Researcher: A tyrosine sits on a helix in this site on a Mucilaginibacter HEAT repeat domain-containing protein. We start with a 68-residue minibinder whose two helices lie against it.

Target: MTQLQLIQHISGFENTRFGKLRSKLKEKNFSLHELVDLTFYSDKDVANKASKILEVILFRFPESYIEDIAYLVEHVTEVKCVSCRKHYAKVLKHLTSPEVSKEIRNAVKEIDFEPIIELCFSWLRDPAMIVNVRSSAAETLFNMRHRYPWIAEALSRDMEAMMPAASPMLKAKGGYILSFLHCED

Starting binder: DDEERRELEREREEILAQIEEIIEIIEDFRREPRTREERRRNRDFIRRLIRILDGLMDALDDIEERLR

Predicted starting complex, target first:
């Protein structure tokens, strides 16, 4: 078994758990707006579960919730819960990815992401921020570089400055991002 | 319960090892001198490895939360 085949085998465990979550969501009749609101509730366990469910939904079938994406983007800048921030950062990375469908890309194009860009830079520049959030923020910024052209220079500068102390995962992602930014010059 | 915890710890160590292997592969491909076209193909391959790395990091995060 190759190393990549082993990795693919282990990644399959996430998919096994997803079906139960989707069924549970339908049974409770939650809307995406209600999930976003739930991420701001005072009970942190509820807020965290809501943000995790939100991530799973938007990874698996974002096209079913196109009308709710603007609401999510509008409210993500208010997230204070550390665990919720992690899930929102992954959602932002996914929704801006070139790998999403044309429908999602068109929906994202209609939304003003400038507040999100500022949020992502603040996350990336915060050395106390957990690695998963910093990594997702860097990729979100990279994904949006053609829409907001000033990102390329600022992101390149920030990534170069953080690389010496970055975790191995952030270094790998940073090196990849920098190779693209330098080639596009 | 004890068996579930031990299985989660074994799975955690397997994922950590896989993450290290993927990072090494990415660094090897990034450092290797190549033609311009080969560098472009390597960047596409590295992007796919980064997607696998993202998935492994997500799995690790879930396991660590369950072990908490």
């Amino acid at each position: 078994m190759t190393q990549l085949q082993l990795i693919q085998h282990i990644s399959g465990f996430e998919n096994t758990r997803f079906g139960k979550l989707r069924s549970k969501l339908k049974e409770k009749n939650f809307s995406l707006h209600e999930l976003v609101d739930l991420t701001f509730y005072s009970d942190k366990d509820v807020a965290n579960k809501a943000s995790k469910i939100l991530e799973v939904i938007l990874f698996r079938f974002p096209e079913s919730y196109i009308e709710d994406i603007a609401y999510l983007v509008e409210h993500v800048t208010e997230v204070k819960c550390v665990s919720c921030r992690k899930h929102y950062a992954k959602v932002l990375k996914h929704l801006t990815s070139p790998e999403v469908s044309k429908e999602i890309r068109n929906a994202v194009k209609e939304i003003d992401f400038e507040p999100i860009i500022e949020l992502c830079f603040s996350w990336l520049r915060d050395p106390a921020m957990i690695v998963n959030v910093r990594s997702s923020a860097a990729e979100t910024l990279f994904n949006m570089r053609h829409r907001y052209p000033w990102i390329a220079e600022a992101l390149s500068r920030d990534m170069e400055a953080m690389m010496p102390a970055a975790s191995p995962m952030l270094k790998a992602k940073g090196g990849y991002i920098l190779s693209f930014l330098h080639c596009e010059d | 319960d004890d068996e579930e915890r031990r299985e989660l710890e074994r799975e955690r160590e397997e994922i950590l090892a896989q993450i290290e292997e993927i990072i090494e592969i990415i660094e090897d491909f990034r450092r290797e001198p190549r033609t311009r076209e080969e560098r472009r193909r390597n960047r596409d391959f590295i992007r796919r490895l980064i997607r696998i790395l993202d998935g492994l990091m997500d799995a690790l995060d879930d396991i660590e939360e369950r072990l908490r």

Modeller: That is the target's Tyr176. Every structure and binding outcome here is computed; nothing has been measured. Each mutant is compared with the reference, the best design so far.

Researcher: What does Met57Gln do? Met57, on the binder's second helix, rests against target Met169.

Modeller: It is predicted to be neutral. Glutamine keeps that contact, so a similarly sized polar side chain seems to serve.

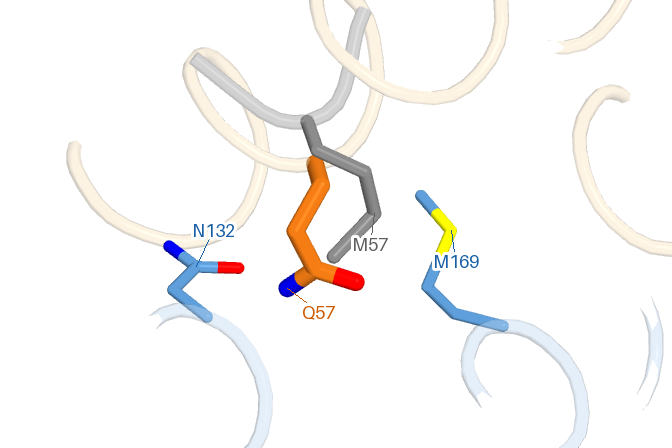
Met57Gln near target Asn132 and Met169, with the old side chain gray, the new orange and target residues blue. The close-ups each come from a single predicted structure, whose polar contacts are dashed; the text follows the consensus of the predictions, so the two can differ.

Researcher: And Glu14Leu + Glu21Ala? Both sit on the first helix without a lasting target contact.

Modeller: The pair is predicted to be harmless. Neither replacement engages the target, which probably explains it.

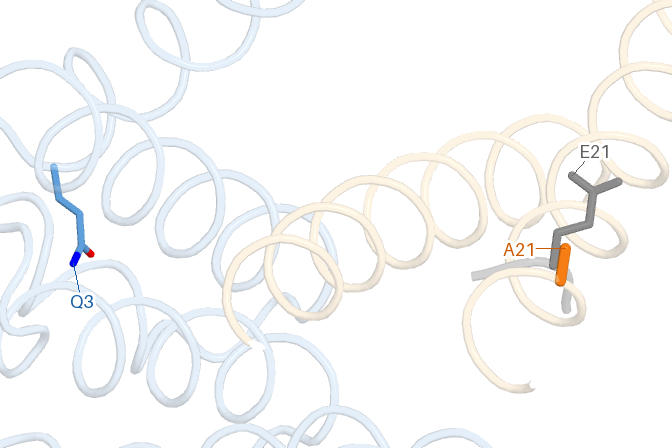
Glu21Ala with target Gln3.

Researcher: What about Ile15Val + Ala59Glu, one on each helix, neither in steady contact?

Modeller: Predicted binding is essentially unchanged. The pose shifts and Glu59 grazes target Arg17, apparently too lightly to matter.

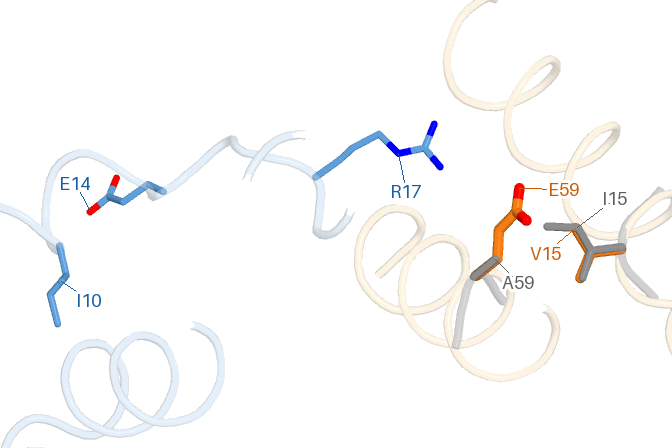
Ala59Glu and Ile15Val with target Ile10, Glu14 and Arg17.

Researcher: How does Glu11Tyr + Glu21His + Asp58Val fare? Only Asp58, on the second helix, has steady contacts: a salt bridge to target Lys90, close to the like-charged target Glu55.

Modeller: It is computed to be unfavorable, and no reliable pose emerges. Valine cannot form that bridge and suits helices poorly, but the three mutations cannot be separated.

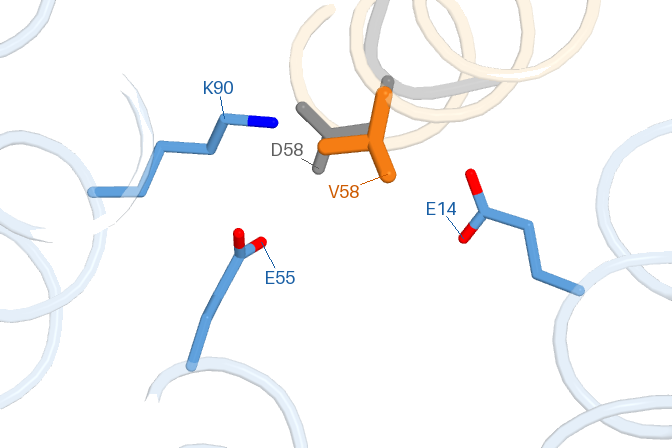
Asp58Val laid onto the reference pose, with target Glu14, Glu55 and Lys90.

Researcher: Take Arg43Leu + Phe45Trp, on the second helix. Arg43 lies against target Phe180 and Cys183, while Phe45 has no stable partner.

Modeller: This is predicted to be neutral. Leu43 meets target Ser179 and Cys183, seemingly an even trade, and Trp45 finds no partner either.

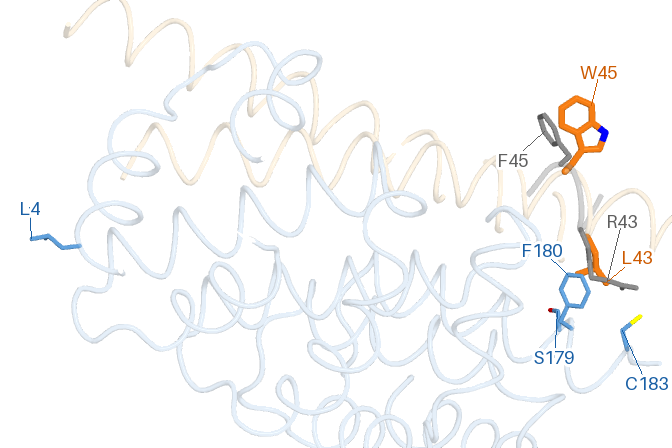
Arg43Leu and Phe45Trp with target Leu4, Ser179, Phe180 and Cys183.

Researcher: What of Arg39Leu + Met57Gln? Arg39, early in the second helix, holds nothing steadily, and Met57 touches target Met169.

Modeller: Together they are predicted to improve binding. The pose shifts, Leu39 settles against target Ser179, Phe180 and Cys183, and Gln57 only brushes target Asn132 and Met169. Since Met57Gln alone is neutral, the likely cause is leucine covering a largely nonpolar patch. This mutant becomes the reference, with both mutations carried forward.

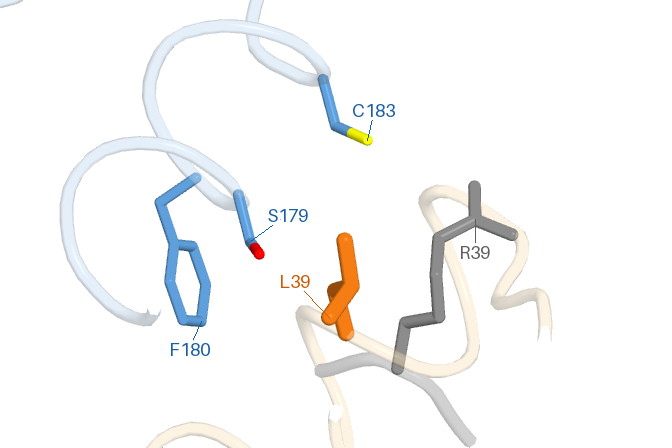
Arg39Leu, the old binder laid onto the new pose, with target Ser179, Phe180 and Cys183.

Researcher: Does Glu13Arg matter? Glu13 is on the first helix, clear of the target.

Modeller: The charge reversal is predicted to be harmless, presumably because Arg13 also stays clear.

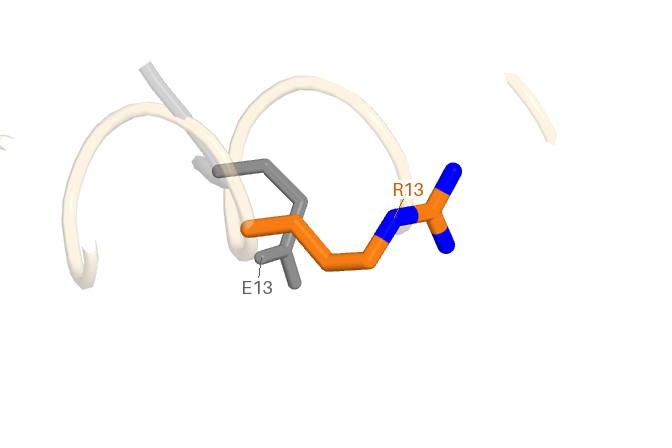
Glu13Arg, with no target residue near enough to draw.

Researcher: Consider Ile23Ser + Ile50Leu + Asp58Ser. Ile23, on the first helix, touches target Pro168 and Ala172; Ile50, on the second, touches target Lys173 and Tyr176; Asp58 pairs with target Lys90.

Modeller: The combination is predicted to diminish binding. In a shifted pose, Ser23 hydrogen-bonds to the target's Pro168 backbone, Leu50 keeps both partners, and Ser58 hydrogen-bonds to target Lys90 and Asn132. The new bonds may not repay the lost packing and salt bridges, though no single mutation can be blamed.

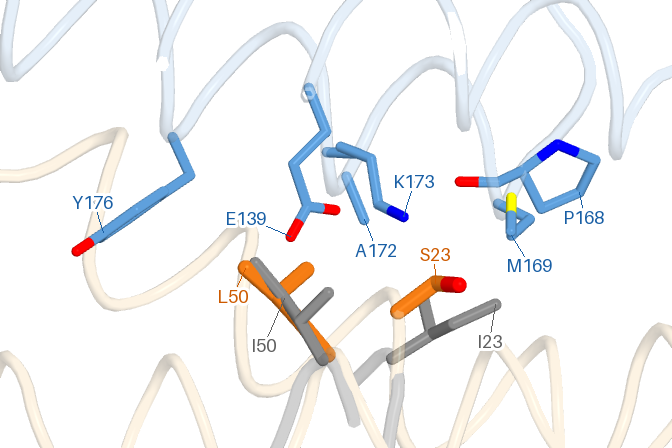
Ile23Ser and Ile50Leu with target residues including Pro168, Ala172, Lys173 and Tyr176.

Researcher: And Arg47Ala? Arg47 reaches from the second helix to Pro98 and Glu99 in a target loop.

Modeller: That is predicted to be deleterious. Ala47 loses both contacts, suggesting that reaching this acidic loop takes a long, perhaps positive, side chain.

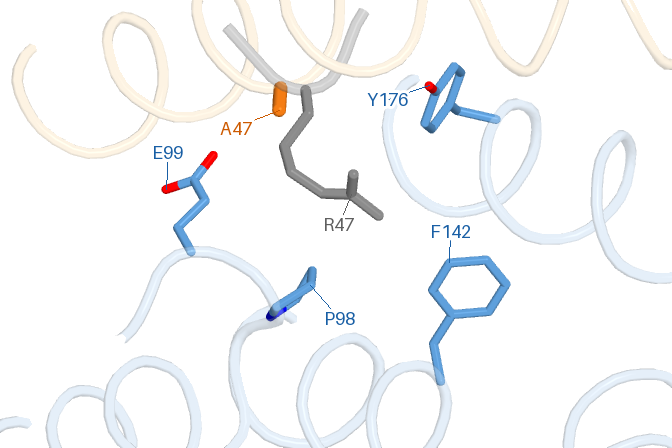
Arg47Ala with target Pro98, Glu99, Phe142 and Tyr176.

Researcher: What happens with Leu39Ser, where leucine covers target Ser179, Phe180 and Cys183?

Modeller: It is predicted to impair binding. Small, polar serine makes no lasting contact, like the original arginine, which supports a need for nonpolar bulk here.

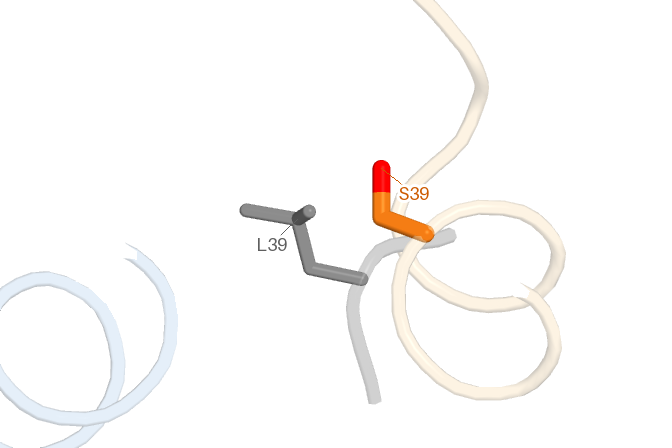
Leu39Ser, the old binder laid onto the new pose, with no target residue near enough to draw.

Researcher: How about Arg40Ala + Asp54Lys, on the second helix? Arg40 has no steady partner. Asp54 bridges target Lys93 and Lys173, near target Glu139.

Modeller: This is computed to be strongly unfavorable, leaving no dependable pose. A lysine between two target lysines would turn attraction into repulsion. That is the likelier cause, although Arg40Ala is not tested separately.

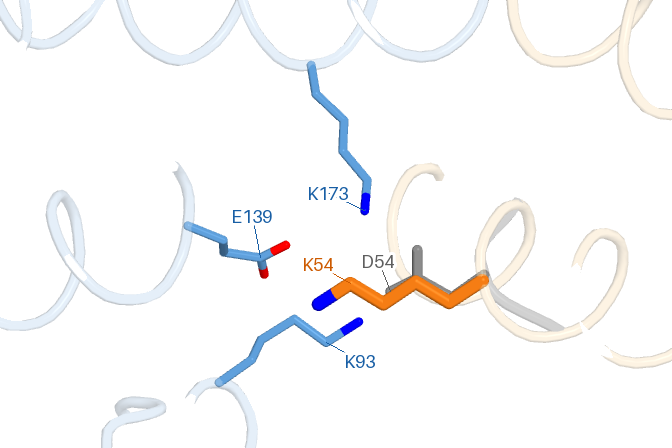
Asp54Lys laid onto the reference pose, with target Lys93, Glu139 and Lys173.

Researcher: And Glu27Met + Arg43Ala + Asp58Ala? Glu27, on the first helix, skims target Lys171 and Ala172, Arg43 touches target Phe180, and Asp58 pairs with target Lys90.

Modeller: The set is predicted to be neutral. Met27 sits more firmly on its two partners, Ala43 still touches target Phe180, and Ala58 loses its bridge. Arg43 and Asp58 look dispensable here, unless a gain at position 27 masks their loss.

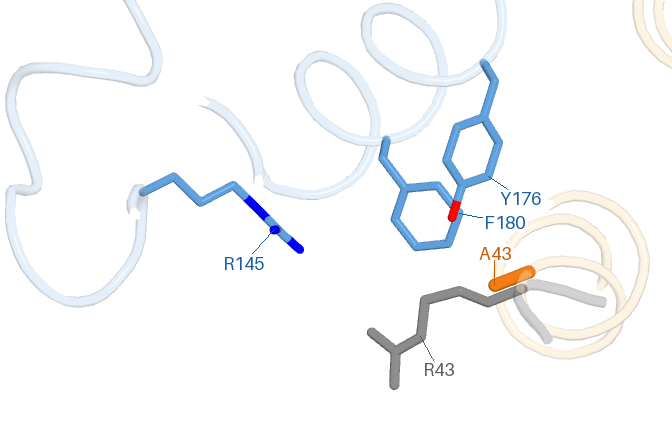
Arg43Ala with target Arg145, Tyr176 and Phe180.

Researcher: What does Ile50Arg do, given that isoleucine lies against target Lys173 and Tyr176?

Modeller: It is predicted to diminish binding sharply, and the binder has no trustworthy placement. Arginine would probably crowd a long, charged side chain into a nonpolar contact beside a target lysine.

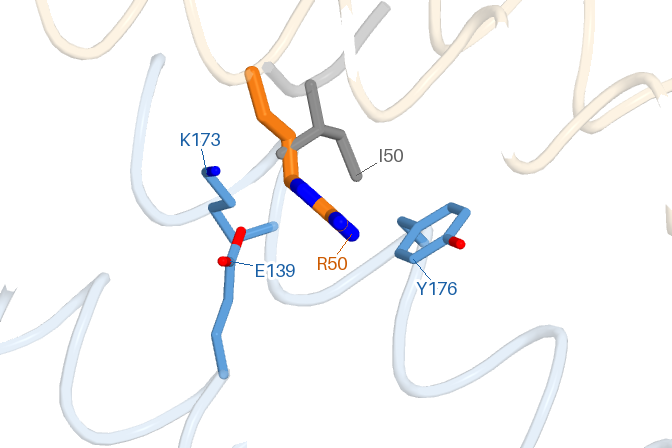
Ile50Arg with target Glu139, Lys173 and Tyr176.

Researcher: Take Leu39Glu + Gln57Pro. Leu39 covers the target's Phe180 patch, and Gln57 lightly touches target Asn132 and Met169.

Modeller: The pair is predicted to be very harmful, with no convincing pose. Glutamate would put charge on a nonpolar surface, and proline tends to break helices. Either could be responsible.

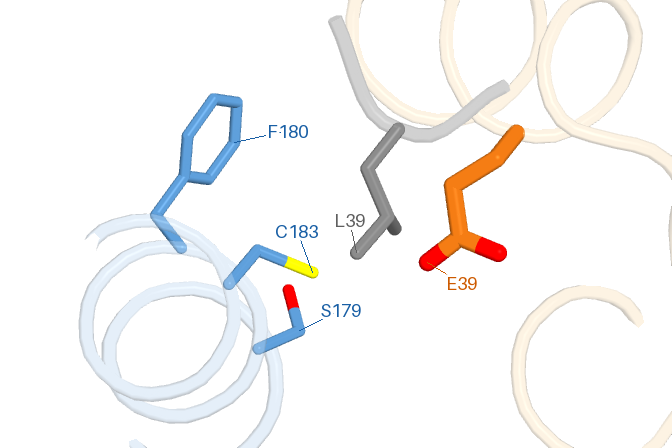
Leu39Glu with target Ser179, Phe180 and Cys183.

Researcher: What about Ile23Met alone, where isoleucine meets target Pro168 and Ala172?

Modeller: It is predicted to impair binding. Met23 adds target Lys171 to those contacts, but the pose shifts: binder Ile26 leaves target Ala172, and binder Arg36 leaves target Cys183. The longer side chain may push its neighbors off the surface.

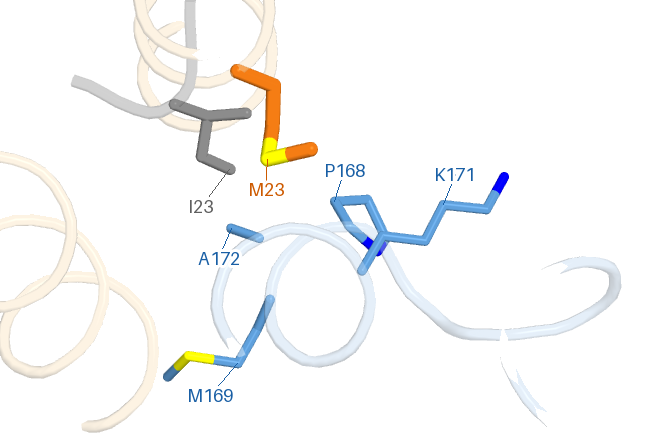
Ile23Met with target Pro168, Met169, Lys171 and Ala172.

Researcher: And Arg47Glu + Asp58Ala? Arg47 touches target Pro98 and Glu99, and Asp58 bridges to target Lys90.

Modeller: This is predicted to be severely deleterious, and no pose is reliable. Asp58Ala already appears in a neutral mutant, so suspicion falls on Glu47, which would face the like charge of target Glu99.

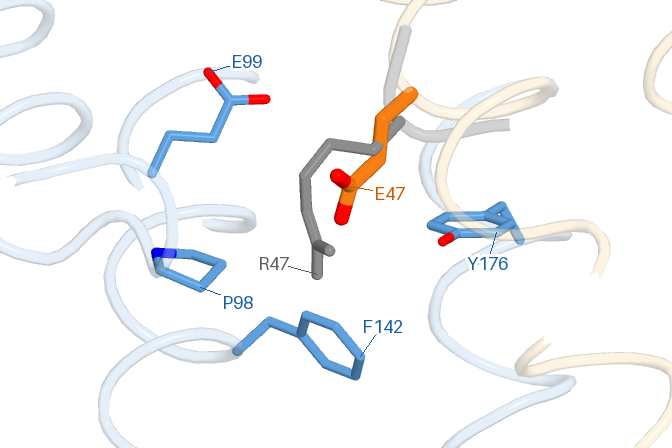
Arg47Glu with target Pro98, Glu99, Phe142 and Tyr176.

Researcher: How does Asp1Asn + Ile23Ala + Arg30Leu fare? Asp1 is at the binder's free end. On the first helix, Ile23 touches target Pro168 and Ala172, and Arg30 touches target Gly175.

Modeller: It is predicted to boost binding greatly. Asn1 stays free, Ala23 keeps target Pro168, binder Glu20 joins it there, and Leu30 lies on target Gly175 and Tyr176. Glycine has no side chain, so leucine may fit into the space beside the ring while alanine lets the helix sit close. That is inference, as none is tested alone. All three pass into the new reference.

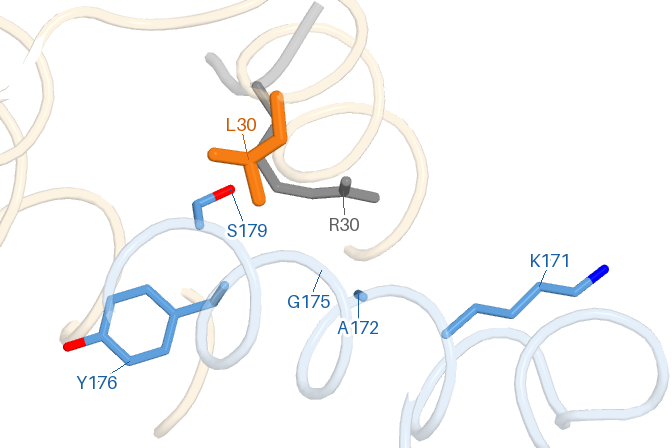
Arg30Leu with target Lys171, Ala172, Gly175, Tyr176 and Ser179.

Researcher: What of Glu27Ile? Glu27 now rests on target Ala172.

Modeller: It is predicted to be beneficial. Ile27 contacts target Lys171 as well as Ala172, and binder Arg36 gains a hydrogen bond to the target's Cys183 backbone. Isoleucine probably suits the alanine methyl and the lysine's hydrocarbon stem better than glutamate does, consistent with the firmer contact of Met27. The mutation is kept.

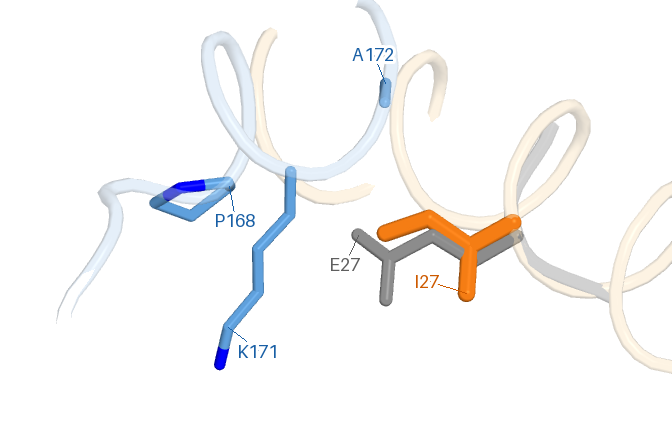
Glu27Ile with target Pro168, Lys171 and Ala172.

Researcher: Which design comes out best overall?

Modeller: That one, carrying Asp1Asn + Ile23Ala + Glu27Ile + Arg30Leu + Arg39Leu + Met57Gln. It is predicted to bind far better than the starting design, with a confidently modelled interface.

Final binder: NDEERRELEREREEILAQIEEIAEIIIDFLREPRTREELRRNRDFIRRLIRILDGLQDALDDIEERLR

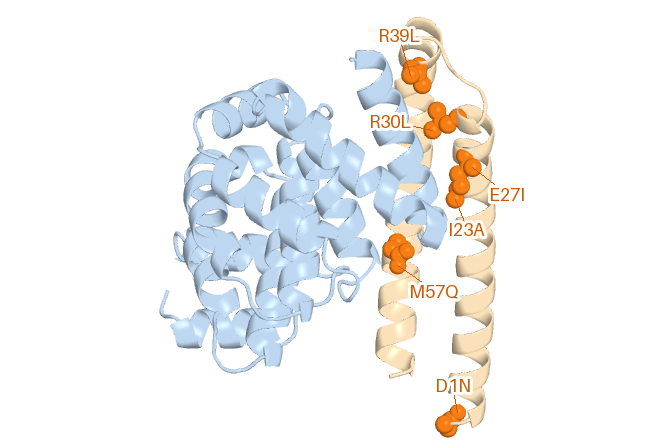
The final complex, target pale blue and binder pale orange, with side chains that differ from the start as orange spheres.

Researcher: So what does this target want from a binder?

Modeller: The predictions favor nonpolar side chains along the target helix bearing Tyr176. The binder's Leu30, Ile46 and Ile50 surround that tyrosine, its Ile26 and Ile27 cover target Ala172, and its Leu39 covers the target's Phe180 patch. Small alanine fits at binder position 23, against target Pro168, at least alongside Leu30.

Beside that strip, they favor matched charges: binder Asp54 between target Lys93 and Lys173, and binder Arg47 toward target Glu99, which binder Arg51 bridges along with target Glu139. Binder positions 43 and 57 are more forgiving, and 58 is mixed.

They argue against polar or charged residues at binder position 39, arginine at 50, methionine at 23 and shortening 47. Reversing the charge at 47 or 54 and putting proline in the second helix also look risky, though those appear only in combinations.